# A nanobody against a Bacillaceae IDEAL domain-containing protein

How does a binder cover an oily surface that has charges set into it? Burying hydrocarbon is favorable, but taking water from a charged group is costly unless a partner replaces it. That was the problem posed by a largely helical site on an IDEAL domain-containing protein from Bacillaceae.

The target sequence was: MKRKNFYENLTTELLGCFYCYVLDNIKKEKHLSTMNFERKLIEQVAKKREISLLELKIIGRWFIEKEIHLMNDER

The starting nanobody was: QVQLVESGGGSVQPGESLRLSCQASGRDFRILAMAWYRQAPGKQRELVARITSEGLTEYGDSAWGRFTISRDNTRNTVYLQMTSLNVEDTAVYYCNGLFISEDSPGRVYRYWGRGTQVTVSS

Modelled complex:
Amino acid sequence: MKRKNFYENLTTELLGCFYCYVLDNIKKEKHLSTMNFERKLIEQVAKKREISLLELKIIGRWFIEKEIHLMNDER
Amino acid sequence: QVQLVESGGGSVQPGESLRLSCQASGRDFRILAMAWYRQAPGKQRELVARITSEGLTEYGDSAWGRFTISRDNTRNTVYLQMTSLNVEDTAVYYCNGLFISEDSPGRVYRYWGRGTQVTVSS
Repeated sequence: MKRKNFYENLTTELLGCFYCYVLDNIKKEKHLSTMNFERKLIEQVAKKREISLLELKIIGRWFIEKEIHLMNDER
Repeated sequence: QVQLVESGGGSVQPGESLRLSCQASGRDFRILAMAWYRQAPGKQRELVARITSEGLTEYGDSAWGRFTISRDNTRNTVYLQMTSLNVEDTAVYYCNGLFISEDSPGRVYRYWGRGTQVTVSS
């Protein structure tokens, strides 16, 4: 039996962050074979959680932007 | 601690229009996305339309070309404008929201409204 997908244990918030990172690398044509594999794994988890890919992207963007915003405000 | 309240449902004749509204209320939350789903008797619940906080939209097959989702961020309200209604659109329409708590750490959660009945009959 193959072990479970790494992403199955992530919070939805972290899953969104990884999804945005992977999509960004695919857009930049970096590590395409690896990134497409990771993308499919993440998308499988989103489907099981009944989260649309549009929703997953906005979750990831929110948390990434929030972390950047907090760093700038707390300097 | 979010409440979603739908309104605007009712009975109409084929070819008529309806506008559904859904208002999110409560405290300590942010809206990431809002959506309309519907469920006809004996059928599975299906997506009608979704809109994100960034304004991106997604439509289900049943809504194609006839329905429009929009939002008013100042009122935490989403609308579904339905035109060219037919008997196949008869269903309970549910508002759904994807939220983030403002507590630390923030957590994503989904909440459903109670639904509003839309009946199209000649």

Every structure and binding effect here was computed, not measured. Residues are numbered sequentially along each chain, without an antibody numbering scheme. Each trial altered the running best, which at first was the starting nanobody.

## The nonpolar patch and its edges

We begin in the binder's CDR3 loop with V108I. Val108 lay against the target's Glu13, Ile59 and Phe63, its backbone hydrogen-bonded to Glu13. Predicted affinity following the replacement turned out about unchanged, so valine stayed. Isoleucine kept those neighbors without the hydrogen bond, suggesting room for a slightly larger side chain.

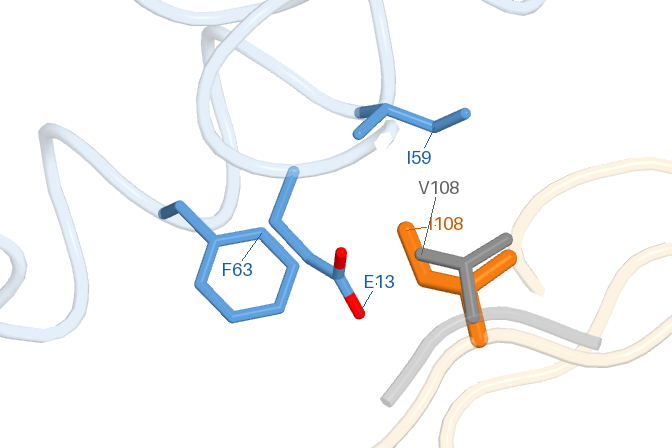
V108I beside target Glu13, Ile59 and Phe63, with the old side chain gray, the new orange and target residues blue. In every panel, a dashed line is a polar contact in that particular model; the description keeps to bonds found in a majority of the models.

Next came S53D and L56Y in CDR2, where Ser53 grazed target Ile58 and Leu56 rested on target Leu54. In this variant, the modelled interaction was preserved, and neither replacement was kept. Both new residues had the same neighbors as before, and binder Thr52 reached Ile58 without evident benefit.

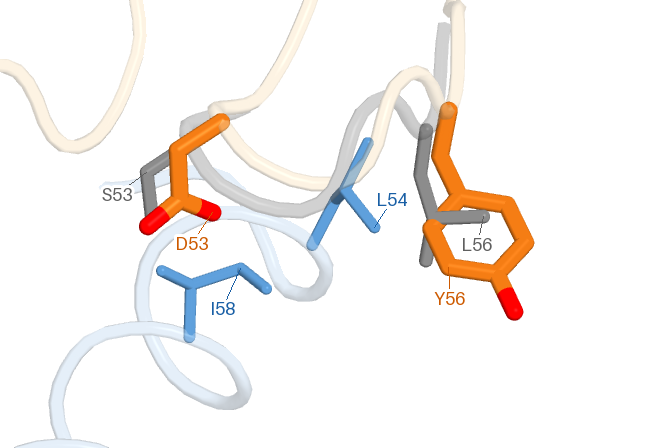
S53D and L56Y with target Leu54 and Ile58.

In CDR1, L32E replaced a leucine that touched target Ile59 and Trp62. Compared with the running best, this binder showed a large loss of predicted affinity. No reliable bound structure emerged, but a carboxylate was probably costly to bury among such nonpolar neighbors.

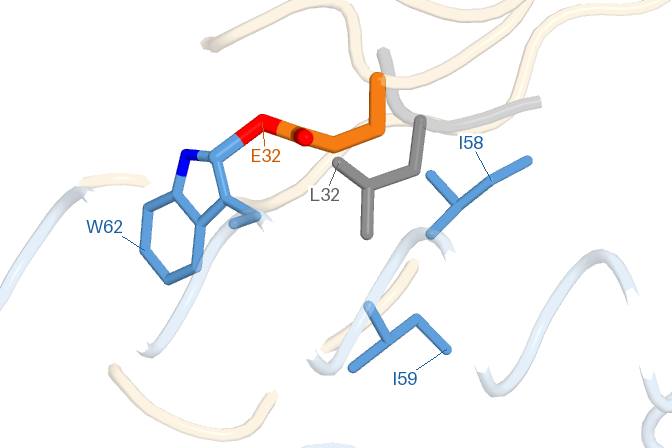
L32E with target Ile58, Ile59 and Trp62.

## Around the target's Glu55 and Glu13

Binder Arg50 leaned on target Glu55 and formed a salt bridge with it. Carrying R50K, the nanobody was predicted to be a weaker binder than the running best. Lysine retained both interactions, so the contacts did not explain the loss. Perhaps arginine's flat guanidinium group met the carboxylate with better geometry.

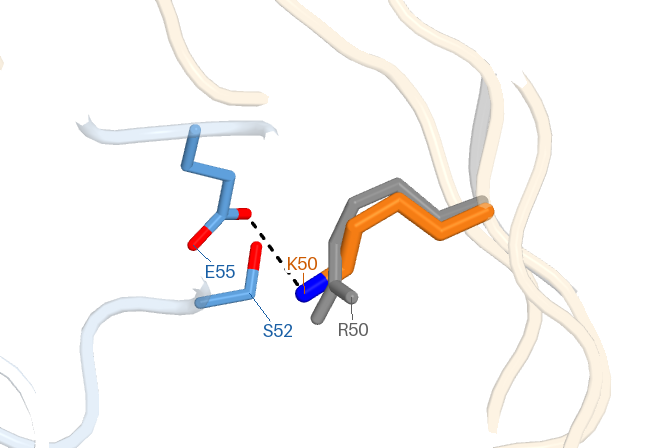
R50K with target Ser52 and Glu55.

R107K made the same exchange at a CDR3 arginine that only brushed target Glu13. In the calculations it appeared neutral, and arginine stayed. Lysine's contact was just as marginal, so there was probably little to gain or lose.

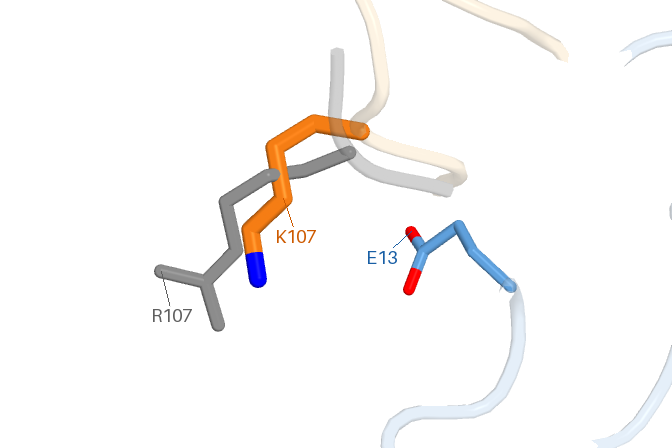
R107K beside target Glu13.

L98T replaced a CDR3 leucine lying against target Glu55 and Ile59. It rendered the binder less potent in predicted binding. Threonine hydrogen-bonded to Glu55 but gave up the packing, and the new bond apparently did not repay the lost nonpolar bulk.

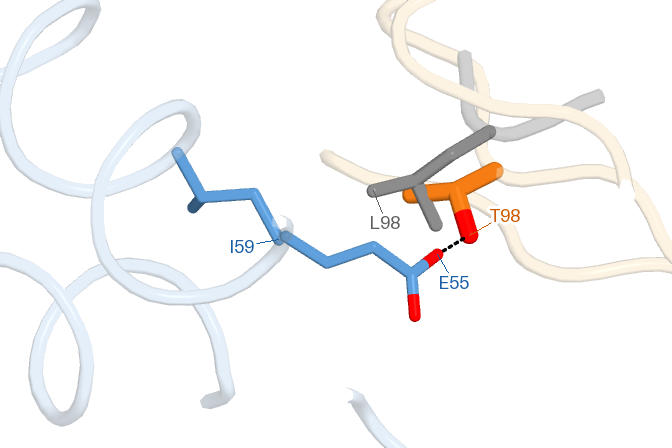
L98T with target Glu55 and Ile59.

## Along the helical face

L32I returned to the binder leucine that touched target Ile59 and Trp62. Predicted affinity turned out higher, and this became the running best. Ile32 met target Glu55, Ile58 and Ile59, while binder Ala33, Thr52 and Val108 picked up target Glu55, Ile58 and Thr12, respectively. Binder Leu98 lost Ile59. Branching nearer the backbone may have seated the loop better while keeping it hydrophobic.

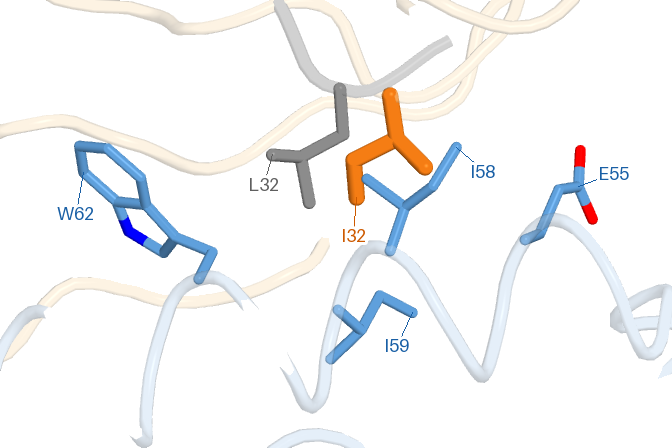
L32I with target Glu55, Ile58, Ile59 and Trp62.

With Ile32 carried forward, the next trial paired L56W with V108T. Leu56 touched target Leu54, while Val108 touched target Thr12, Glu13 and Ile59. In this variant, the modelled interaction was weakened. Trp56 still met Leu54, and Thr108 added a hydrogen bond to Glu13 but lost Thr12. Either tryptophan's bulk or threonine's polarity could have been responsible.

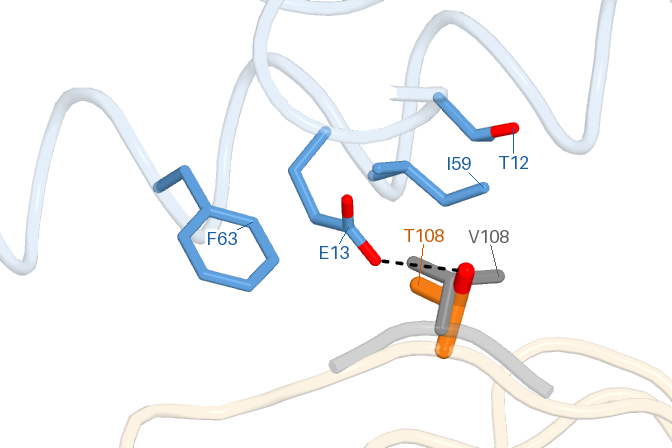
V108T with target Thr12, Glu13, Ile59 and Phe63.

I100A shortened a CDR3 side chain resting on target Trp62 and Phe63. Compared with the running best, the binder showed essentially no change in predicted affinity, and isoleucine stayed. Alanine kept only Trp62. Among other shifts, binder Val108 reached Trp62 and the backbone of binder Asp103 hydrogen-bonded to target Lys66, which may have compensated.

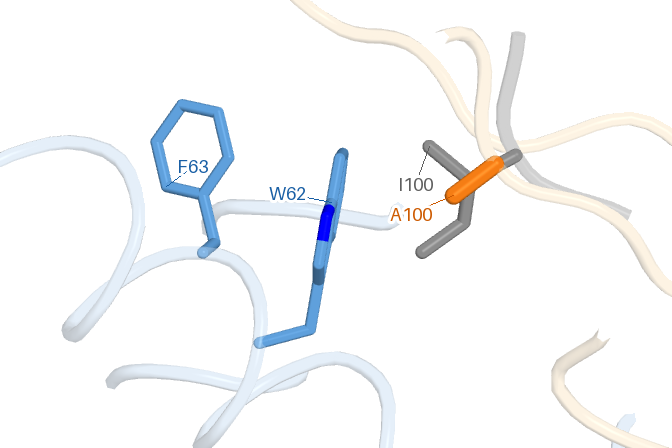
I100A with target Trp62 and Phe63.

## The charged contacts and the neighboring aromatics

Binder Arg110 formed a salt bridge with target Glu55 and a hydrogen bond to the backbone of target Glu50. Carrying R110Q, the nanobody was expected to be a far weaker binder than the running best. It could not be placed on the target with confidence. Glutamine is shorter and neutral, so losing the charge pair was a likely cause.

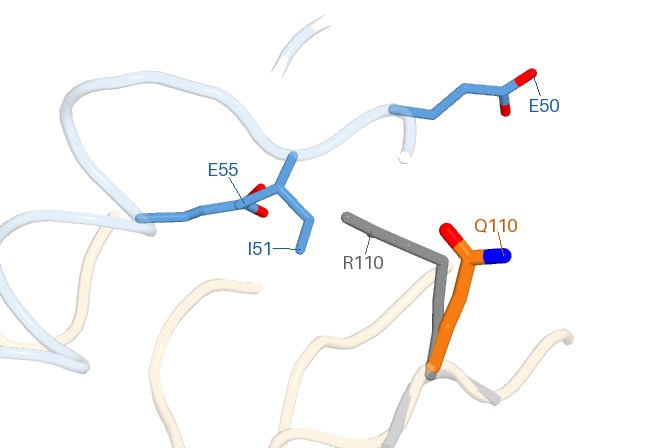
R110Q laid onto the earlier design's pose, with target Glu50, Ile51 and Glu55.

R50K and R110Y together replaced both binder arginines paired with target Glu55. In the calculations, this appeared to compromise binding severely, and the bound arrangement was uncertain. R50K had already hurt an earlier design, and tyrosine could not supply a positive charge, so both may have contributed.

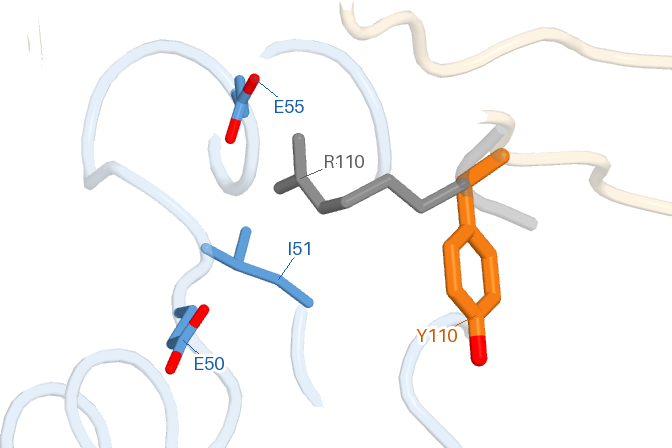
R110Y laid onto the earlier design's pose, with target Glu50, Ile51 and Glu55.

I100L came with S104T. Ile100 lay on target Trp62 and Phe63, whereas Ser104 had no lasting target contact. The pair rendered the binder much less potent in predicted binding. Leu100 kept only Trp62, and Thr104 found no stable partner. Since alanine had given up Phe63 harmlessly, the contacts left this drop unexplained.

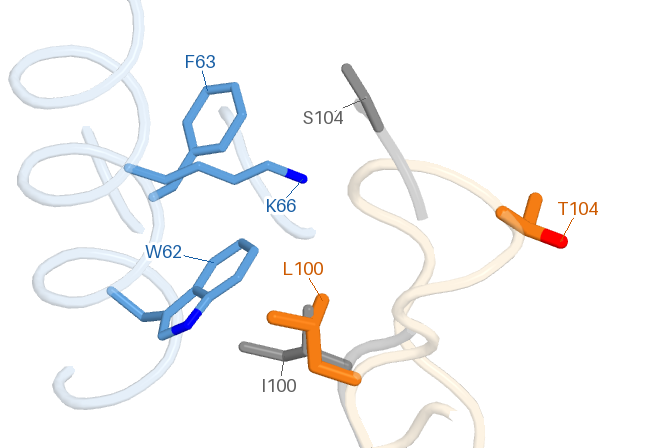
I100L and S104T with target Trp62, Phe63 and Lys66.

R50S put serine in place of an arginine salt-bridged to target Glu55. Predicted affinity turned out far lower. Ser50 made no persistent contact, and binder Glu58 parted from target Leu54. Taken with the lysine result, this suggested that reach, charge and arginine's particular shape all mattered.

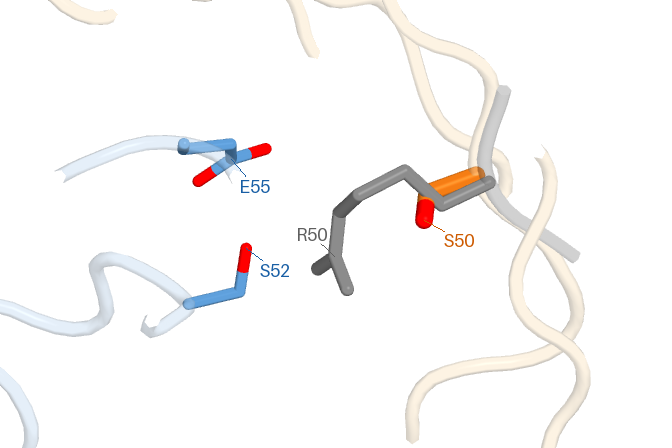
R50S with target Ser52 and Glu55.

Then came A33R with E54L. Binder Ala33 touched target Glu55, while binder Glu54 touched target Ile58 and paired with target Arg61. In this variant, the modelled interaction was greatly weakened. Leu54 kept Ile58 but lost the salt bridge. Arg33 bridged to Glu55 while binder Arg110 ceased to, perhaps through crowding. Neither replacement could be blamed alone.

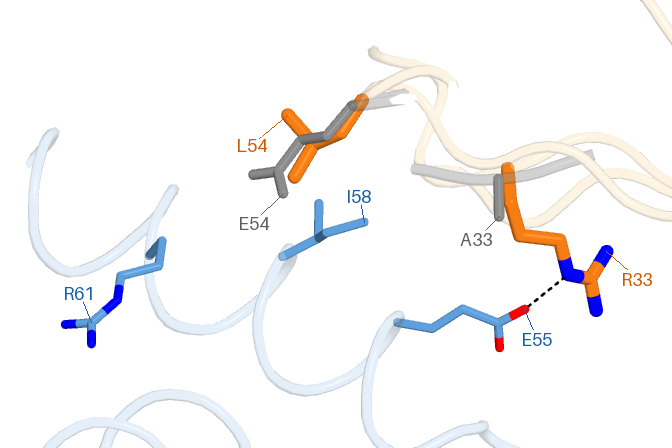
A33R and E54L with target Glu55, Ile58 and Arg61.

## The surface around the target's Ile59 and Trp62

R107N and V108P changed adjacent binder residues. Arg107 skimmed target Glu13, while Val108 touched target Thr12, Glu13 and Ile59 and hydrogen-bonded to Glu13 through its backbone. Compared with the running best, the binder showed a large loss of predicted affinity. Asn107 grazed Thr12, and Pro108 kept Thr12 and Ile59 but lost Glu13. Proline cannot donate a backbone hydrogen bond, but isoleucine had lost that bond harmlessly, so a reshaped loop may have mattered more. Asparagine's share was unknown.

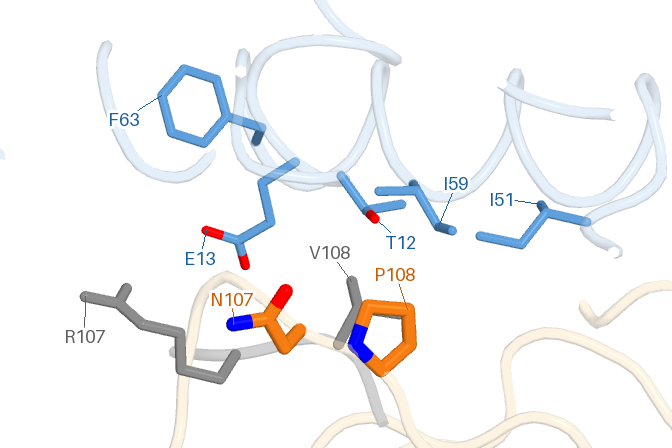
R107N and V108P with target Thr12, Glu13, Ile59 and Phe63.

V108F changed only that valine, set among target Thr12, Glu13 and Ile59. Carrying it, the nanobody was predicted to bind far more weakly than the running best. Phe108 lost Ile59 and the backbone hydrogen bond, and binder Ile100 lost target Phe63. The ring was probably too large for a space that had accepted isoleucine.

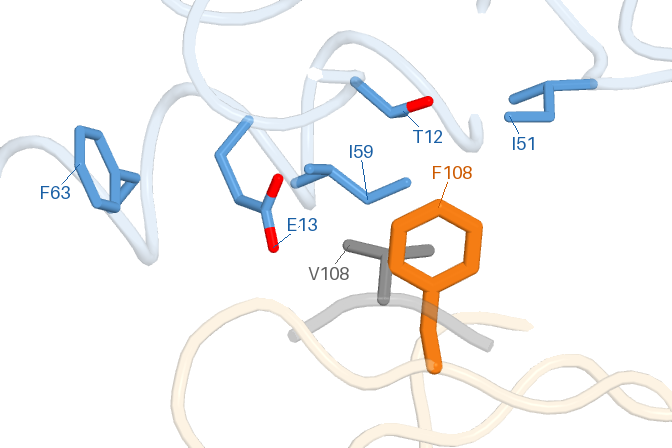
V108F with target Thr12, Glu13, Ile59 and Phe63.

I32T replaced the binder isoleucine nestled against target Glu55, Ile58 and Ile59. In the calculations, it appeared to compromise binding badly. Threonine retained only Ile58. It branches as isoleucine does but is smaller and polar, suggesting that branching was useful only with enough hydrocarbon.

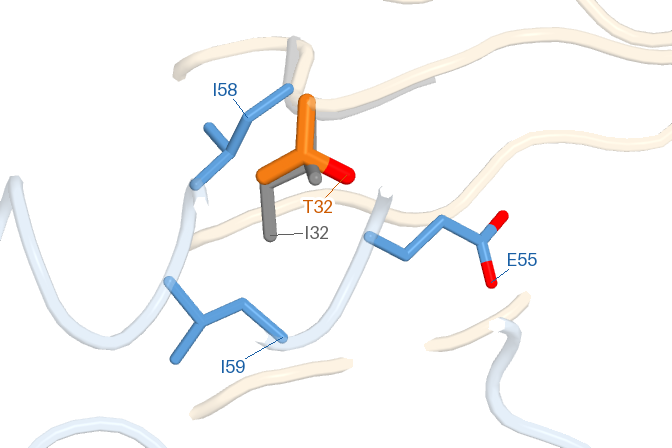
I32T with target Glu55, Ile58 and Ile59.

L56G and I100G removed the side chains of Leu56, which touched target Leu54, and Ile100, which touched target Trp62 and Phe63. The pair rendered the binder more potent in predicted binding, and both were kept. The glycines scarcely met the target, but the backbones of binder Glu102 and Asp103 hydrogen-bonded to target Lys66. Binder Leu98 regained target Ile59, while Ile32 left target Glu55. Glycine may have freed CDR3 to settle further than alanine allowed, although neither replacement was tested alone.

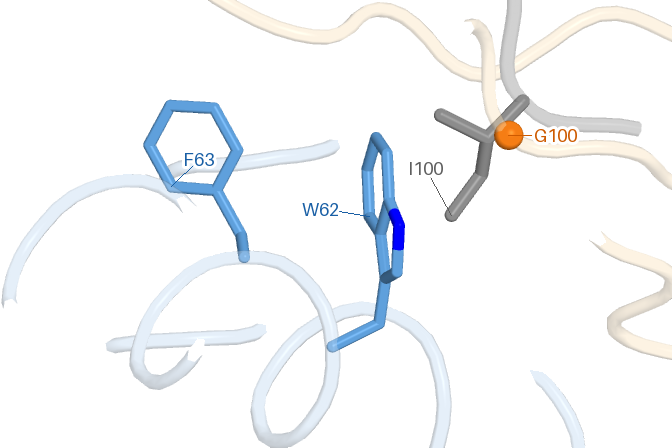
I100G with target Trp62 and Phe63.

## The whole interface

The best design overall carried L32I, L56G and I100G. It was predicted to bind far better than the starting nanobody, with a confidently modelled interface.

Its sequence was: QVQLVESGGGSVQPGESLRLSCQASGRDFRIIAMAWYRQAPGKQRELVARITSEGGTEYGDSAWGRFTISRDNTRNTVYLQMTSLNVEDTAVYYCNGLFGSEDSPGRVYRYWGRGTQVTVSS

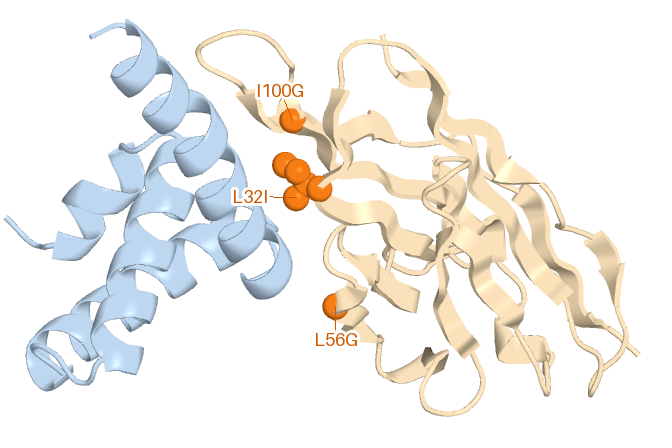
The final complex, with the target pale blue, the binder pale orange and the changes L32I, L56G and I100G as orange spheres.

So what did this target want? The predictions favored arginines at binder positions 50 and 110, both paired with target Glu55. Around target Ile58 and Ile59, they favored medium-sized aliphatic side chains: isoleucine at 32, leucine at 98 and valine at 108, where isoleucine was also tolerated. Binder Ala33 sat against Glu55 and binder Glu54 paired with target Arg61, though their separate worth was untested. Glycines at 56 and 100 were favored together, with CDR3 lying along target Phe63, Lys66 and Glu67.

The predictions argued against polar residues at 32 or 98, an aromatic ring at 108, and giving up either Arg50 or Arg110, even for lysine at 50.